# Mutating a minibinder against a Parabacteroides nucleotidyltransferase family protein

Target sequence: MKSLQEIIEILRIYKQETSTKYGIRKLGIFGSVARGEQTPNSDLDIFVDIQVPNPYILGDIHDDLEERTGYKIDLLRLRDNLNSLLYKNIQKDGILV

Starting binder: SEEYKVNGKGMEVFEKLKAAGWKLFNDPTEKSLKQLKKDLKKFLKQATHKAMRKSIKKTLRQMKGKTSDQVDVVIPLLFKFIRKVEEANA

In silico complex, binder last:
Amino acid sequence: MKSLQEIIEILRIYKQETSTKYGIRKLGIFGSVARGEQTPNSDLDIFVDIQVPNPYILGDIHDDLEERTGYKIDLLRLRDNLNSLLYKNIQKDGILV
Amino acid sequence: SEEYKVNGKGMEVFEKLKAAGWKLFNDPTEKSLKQLKKDLKKFLKQATHKAMRKSIKKTLRQMKGKTSDQVDVVIPLLFKFIRKVEEANA
Repeated sequence: MKSLQEIIEILRIYKQETSTKYGIRKLGIFGSVARGEQTPNSDLDIFVDIQVPNPYILGDIHDDLEERTGYKIDLLRLRDNLNSLLYKNIQKDGILV
Repeated sequence: SEEYKVNGKGMEVFEKLKAAGWKLFNDPTEKSLKQLKKDLKKFLKQATHKAMRKSIKKTLRQMKGKTSDQVDVVIPLLFKFIRKVEEANA
């Protein structure tokens, strides 16, 4: 199980390496891991904002982050009209890298 | 990639599934979600290999009980599957 700071550093490096390639504007963590409540079986909840919405790019980011972190990833693209509960959770607990 | 090959009928159904996936991504409504579920179930009937059938069933399970406001997390999984089918039948 990785520490929150290790996960943040992995995501920071990933964003730096790929932001131009994938058009990443924002990348961050939310959910139980961001709250410091992870268990060995916790999924890693990640939010991403991409400049040109492309679902194949989301698939690539998902695979890259699974490989780098070793976590099962739930990847959420930020968009207008997000479910208000999800949006509130990101605003409350999200950690932007 | 042999596990993701389909015949000509399967490709016709797949193209409709791909279009429904794009529609959900661009315009997430209850209608586009319902259409995607229908097209996934139709494609499942065309899938003969165990790995492909498992992927389709996994995608359907991840969509179960979700409204169109809640399905964003399924999009990467769906399009990973779509890419695998595209590559196997290119």

Every structure here is a computed model, and every binding outcome is a prediction drawn from those models, not a measurement.

## Arg83 to Gln

What happens when Arg83, in the binder's fourth helix, becomes Gln?

Prediction: The variant ranks better and becomes the parent. Arg83 lies against target Tyr56, hydrogen-bonds to its backbone and forms a salt bridge with target Asp60. Gln keeps only the packing, but binder Lys80 takes over Asp60 and also meets target Gly59. That handover may make the arginine dispensable.

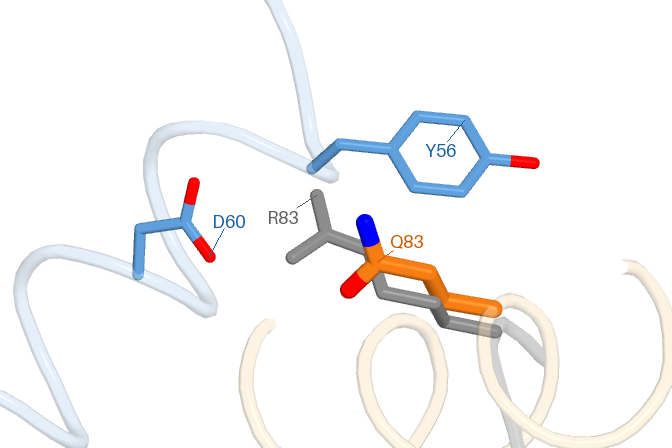
Arg83 to Gln beside target Tyr56 and Asp60, with the old side chain gray, the new one orange and target residues blue. Only one of the repeated predictions is pictured each time, with dashes for its possible hydrogen bonds; only those that persist from model to model count as bonds in the text.

## Gln62 to Glu and Val73 to Ser

How does the binder fare with Glu62 in its third helix and Ser73 in its fourth?

Prediction: It ranks far worse. Binder position 62 makes no lasting target contact, and Ser73, like Val, only grazes target Asp74 and Leu75. Nearby, binder Pro76 loses target Leu58 and Leu75. The helix may sit differently, though neither mutation can be singled out.

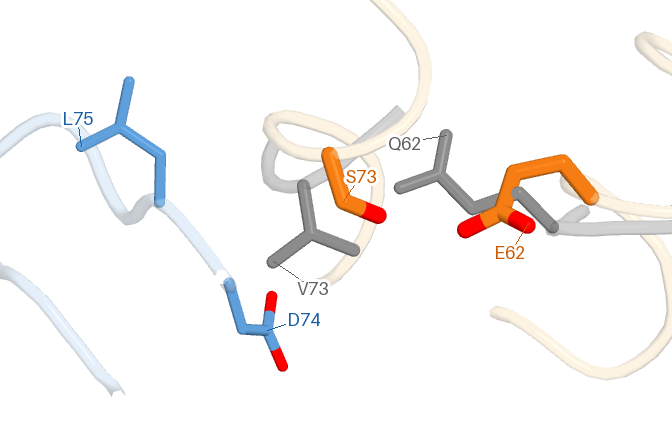
Val73 to Ser and Gln62 to Glu, with target Asp74 and Leu75.

## Val73 to Ser and Pro76 to Tyr

What if Ser73 is paired with Tyr76, a turn along the same helix?

Prediction: This pair ranks far worse than the parent. Pro76 nestles against target Leu58, His62 and Leu75, whereas Tyr lies on Gly59 and His62 and hydrogen-bonds to Asp63. Ser73 has no steady contact, and binder Ile75 and Ile82 lose target Pro55 and Tyr56, respectively. Suspicion falls on Ser73, which both poorly ranked pairs share.

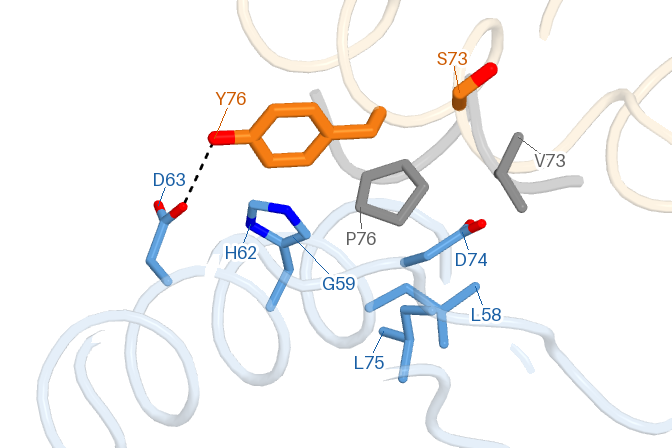
Pro76 to Tyr and Val73 to Ser, with target Leu58, His62, Asp63 and Leu75.

## Glu86 to Met

Near the end of the fourth helix, what does Glu86 to Met do?

Prediction: The ranking hardly moves, and the parent stays. Glu both packs against target Tyr56 and hydrogen-bonds to it, while Met only packs. That hydrogen bond therefore seems optional.

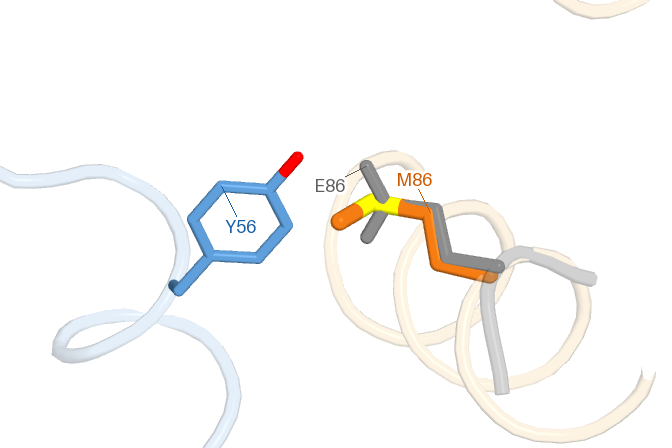
Glu86 to Met beside target Tyr56.

## Val73 to Lys

How does Lys compare with Val at binder position 73?

Prediction: Lys ranks better, and this variant is the new parent. Where Val only brushes the target, the long, positive Lys lies along target Asp74 and forms a salt bridge with it, a plausible source of the gain. Binder Leu77 also reaches target His62, and binder Asp69 hydrogen-bonds to target Asn83.

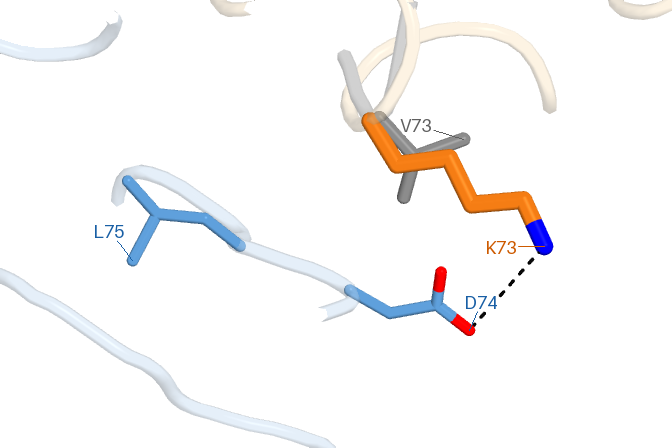
Val73 to Lys with target Asp74 and Leu75.

## Gln62 to Glu and Pro76 to Tyr

With Lys73 in place, what comes of combining Glu62 and Tyr76?

Prediction: The variant ranks level with the parent and is not kept. Binder Glu62 has no steady target partner. Tyr76 trades proline's contacts with target Leu58 and Leu75 for Gly59, His62 and Asp63, hydrogen-bonding to the last two, while binder Lys73 stops packing on target Asp74. Gains and losses may cancel.

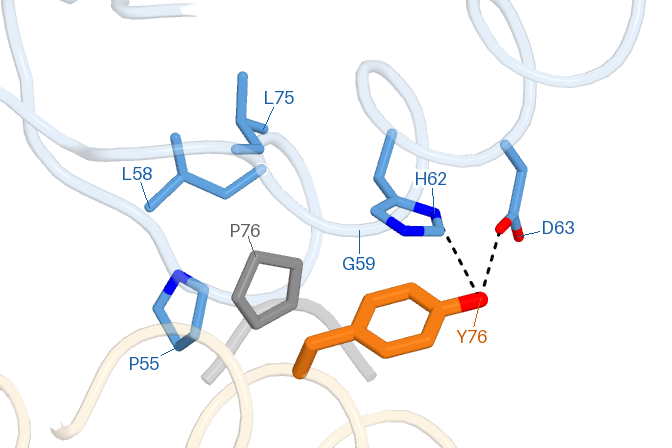
Pro76 to Tyr with target Leu58, Gly59, His62, Asp63 and Leu75.

## Pro76 to Tyr

What does Tyr76 do by itself?

Prediction: The ranking is essentially unchanged, so Pro stays. Tyr again leaves target Leu58 and Leu75 for Gly59, His62 and Asp63, hydrogen-bonding to Asp63, and binder Phe25 picks up target Leu58. Binder Glu62 thus appears to add little, which further implicates Ser73 in the earlier drops.

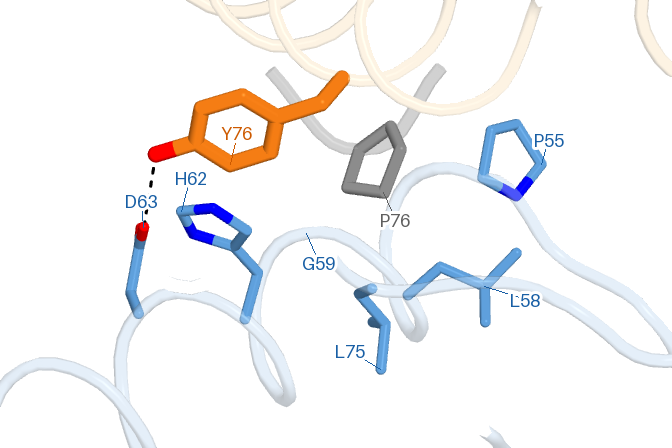
Pro76 to Tyr near target Gly59, His62 and Asp63.

## Met63 to Leu

In the binder's third helix, what follows from Met63 to Leu?

Prediction: The variant ranks worse. Neither side chain steadily touches the target, so the contacts offer no explanation. Branched Leu might fit the binder's own fold less comfortably than flexible Met.

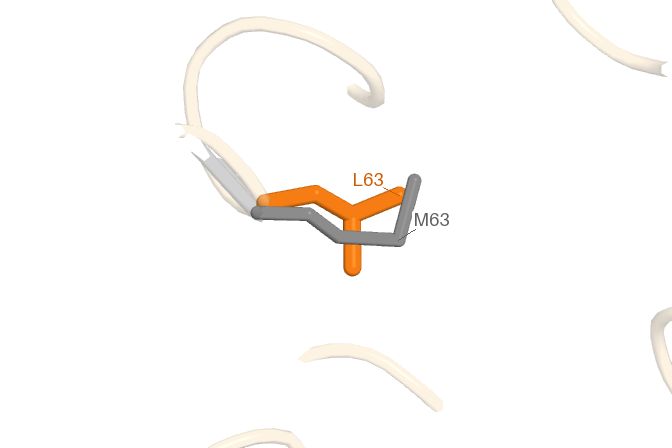
Met63 to Leu, with no target residue close enough to draw.

## Ser1 to Asn

And if the binder's first residue changes from Ser to Asn?

Prediction: Asn ranks worse. Neither residue engages the target. Elsewhere, binder Lys73 and Leu77 lose their packing on target Asp74 and His62, but similar shifts accompany Tyr76 without a penalty, so the cause is unclear.

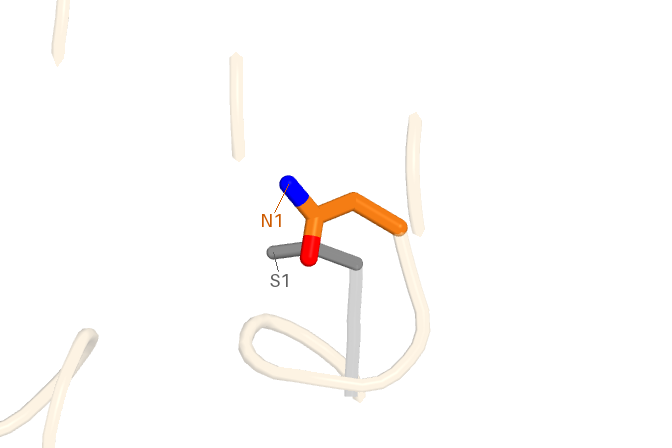
Ser1 to Asn, with no target residue near enough to show.

## Thr67 to Ser and Lys73 to Ser

What is the effect of serines at binder loop position 67 and helix position 73?

Prediction: Together they rank worse. Position 67 has no steady contact either way. Ser73 hydrogen-bonds to target Asp74 but gives up lysine's packing and salt bridge. The mutations are not separated, yet every variant with Ser73 has dropped, perhaps partly because serine supports helices poorly.

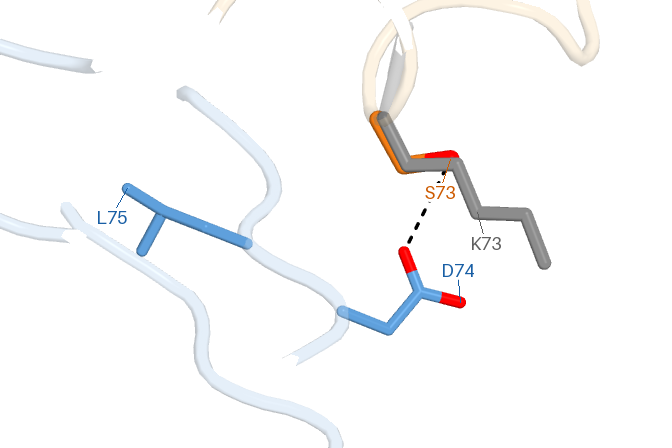
Lys73 to Ser with target Asp74 and Leu75.

## Pro28 to Gln and Leu77 to Met

How do Gln28, in a binder loop, and Met77, in the fourth helix, perform together?

Prediction: The pair ranks worse than the parent. Gln28 rests against target Arg79, which Pro only skims, while Met77 loses leucine's contact with target His62. Either that loss or a loop loosened by removing proline could be responsible.

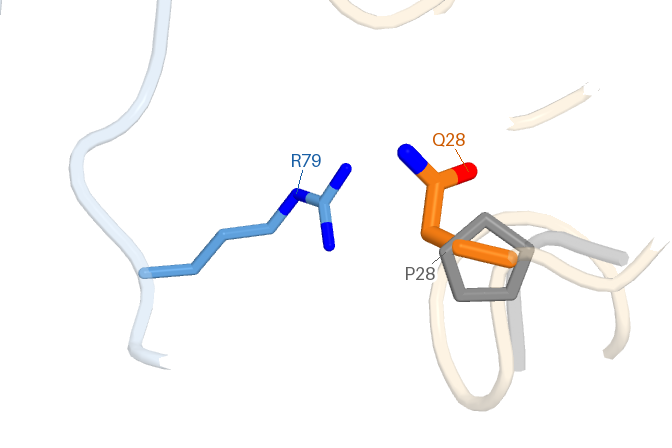
Pro28 to Gln beside target Arg79.

## Leu24 to Phe

What does Leu24 to Phe do in the binder's first helix?

Prediction: It ranks about the same and is not carried forward. Neither residue holds a contact with the target, and the position apparently has room for a larger hydrophobic group.

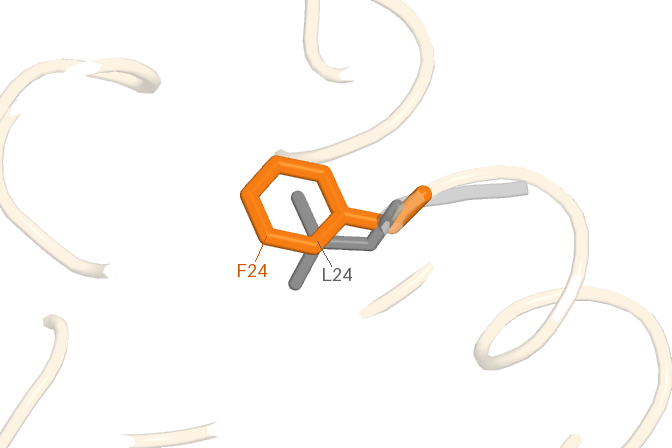
Leu24 to Phe, with no target residue within drawing range.

## Phe25 to Leu

One position along, what about the reverse exchange, Phe25 to Leu?

Prediction: This ranks far worse. Phe25 spreads across target Pro53, Asn54, Pro55 and Arg77. With Leu, the model cannot place the binder reliably, so the new contacts are unknown. A broad aromatic face suits proline rings and arginine's flat tip, and Leu is probably a poor substitute.

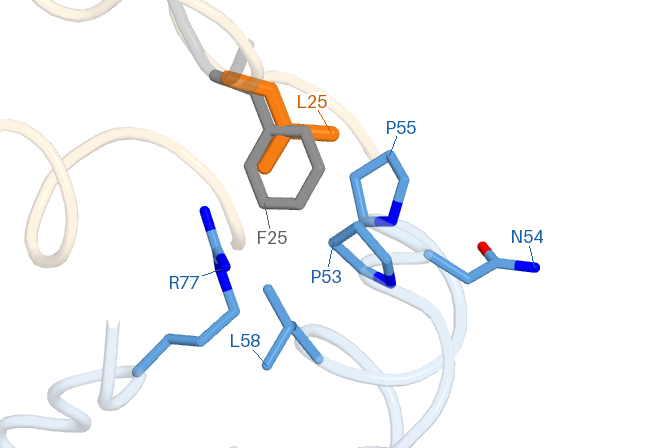
Phe25 to Leu with target Pro53, Asn54, Pro55 and Arg77.

## Pro76 to Glu and Leu77 to His

Where do Glu76 and His77, neighbors in the fourth helix, leave the binder?

Prediction: They leave it ranked far worse. Glu76 touches and hydrogen-bonds to target His62 but abandons target Leu58 and Leu75, and His77 loses leucine's contact with that histidine. Two nonpolar side chains have become polar, and either could contribute.

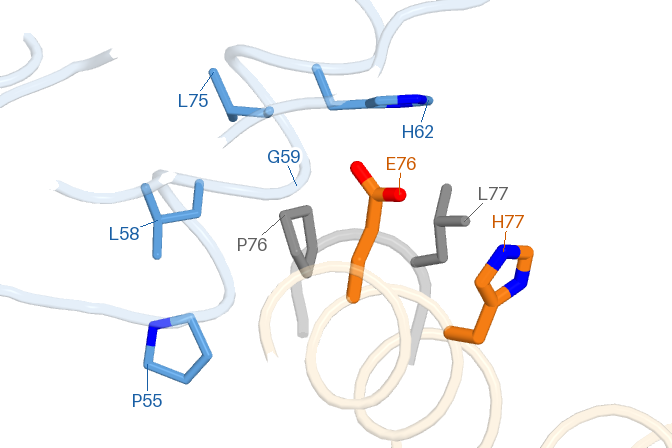
Pro76 to Glu and Leu77 to His, with target Leu58, His62 and Leu75.

## Ile82 to Ser

Farther along that helix, what happens when Ile82 becomes Ser?

Prediction: The variant ranks far worse. Ile82 presses against target Tyr56, whereas small, polar Ser makes no steady contact. Hydrophobic cover for this ring seems important.

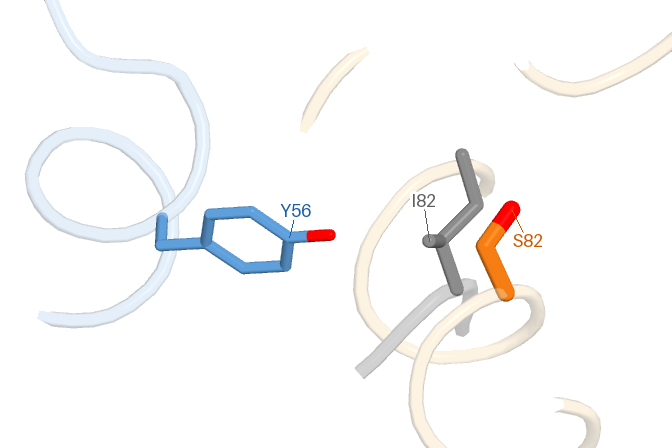
Ile82 to Ser beside target Tyr56.

## Phe79 to Met

How does Met compare with Phe at binder position 79?

Prediction: Met ranks far worse. Both pack against target Pro55 and Tyr56, but binder Pro76 now loses target Leu58 and Leu75. A rigid aromatic ring probably fills this spot, and seats the helix, in a way a flexible chain cannot.

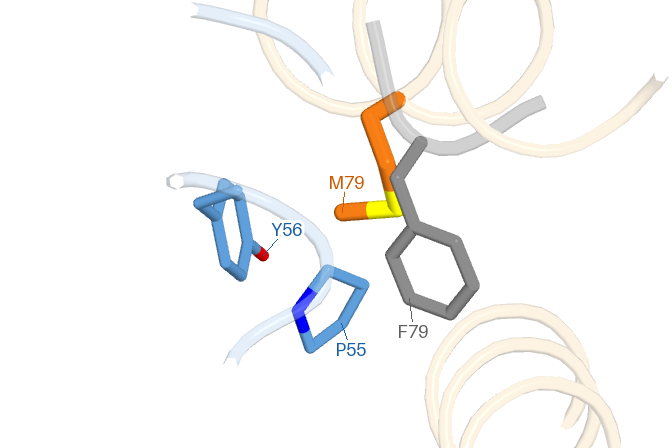
Phe79 to Met with target Pro55 and Tyr56.

## Pro76 to Glu

What does Glu76 do with Leu77 left in place?

Prediction: On its own it ranks far worse. Glu again exchanges target Leu58 and Leu75 for a hydrogen bond to His62, and its negative charge sits close to target Asp63. Tyr also leaves those leucines without a penalty on this parent, so repulsion or a poorly accommodated charge is the likelier cause.

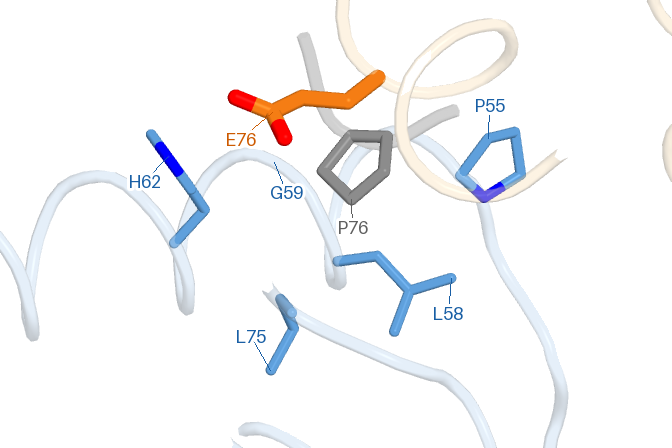
Pro76 to Glu with target Leu58, His62 and Leu75.

## Phe43 to Ile and Pro76 to Tyr

What results when Ile43, in the binder's second helix, accompanies Tyr76?

Prediction: The combination ranks better and replaces the parent. Tyr76 leaves target Leu58 and Leu75 to lie along Gly59, His62 and Asp63, hydrogen-bonding to the last two. Binder Pro28 gains contact with target Arg79, while binder Asp72 loses its salt bridge there and binder Lys73 its packing on target Asp74. Neither Phe43 nor Ile43 steadily touches the target. Since Tyr76 alone is neutral, Ile43 appears to tip the balance, perhaps through the binder's internal packing, though it is never tried without Tyr76.

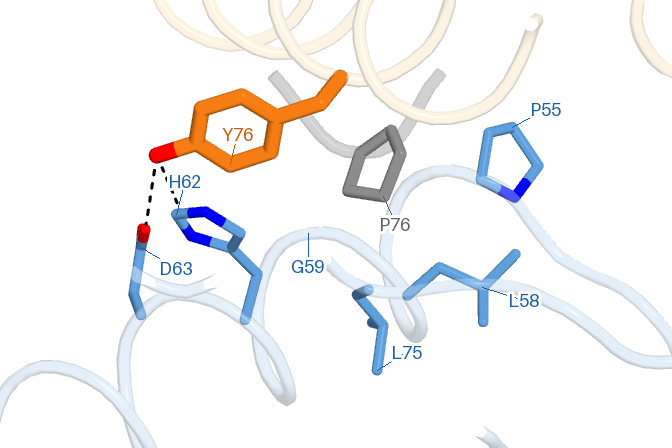
Pro76 to Tyr among target Leu58, Gly59, His62, Asp63 and Leu75.

## The final design

This last variant is the best overall, carrying Phe43 to Ile, Val73 to Lys, Pro76 to Tyr and Arg83 to Gln. It ranks far better than the starting binder, and its interface is modeled with confidence.

Final sequence: SEEYKVNGKGMEVFEKLKAAGWKLFNDPTEKSLKQLKKDLKKILKQATHKAMRKSIKKTLRQMKGKTSDQVDKVIYLLFKFIQKVEEANA

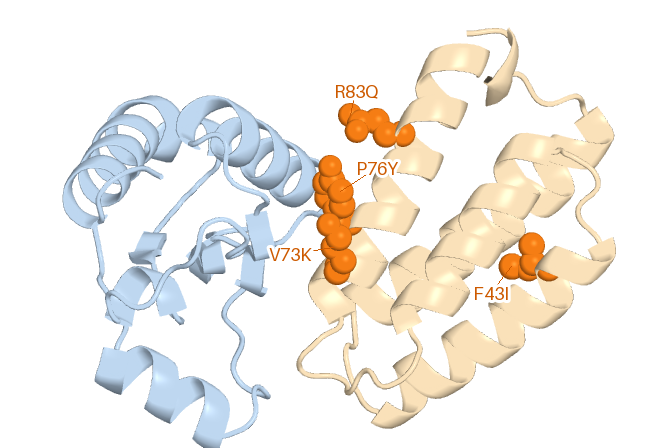
The final complex, with the target pale blue, the binder pale orange and side chains that differ from the start as orange spheres.

## What does this target want from a binder?

The predictions favor close hydrophobic cover of target Pro55 and Tyr56. Binder Trp22, Phe25, Phe79 and Ile82 provide it, with aromatic rings preferred at 25 and 79 and nonpolar bulk at 82. At binder position 83, Gln is favored over Arg, while 86 accepts Glu or Met.

Along the target's acidic patch, the models favor positive or neutral partners. Binder Lys80 pairs with target Asp60 and Asp63, and Tyr76, in company with Ile43, hydrogen-bonds to target His62 and Asp63. Lys is favored at binder position 73, although its link to target Asp74 is not a steady contact in the final model. Binder Pro28, Ser68, Asp69 and Asp72 complete the interface along the target's stretch from Leu75 to Asn83.

The predictions disfavor Leu25, Met79, Ser82 and Glu76 in the binder and, less directly, Ser73. Positions away from the interface also deserve care, since mutations at binder Ser1 and Met63 lower the ranking without any steady contact with the target.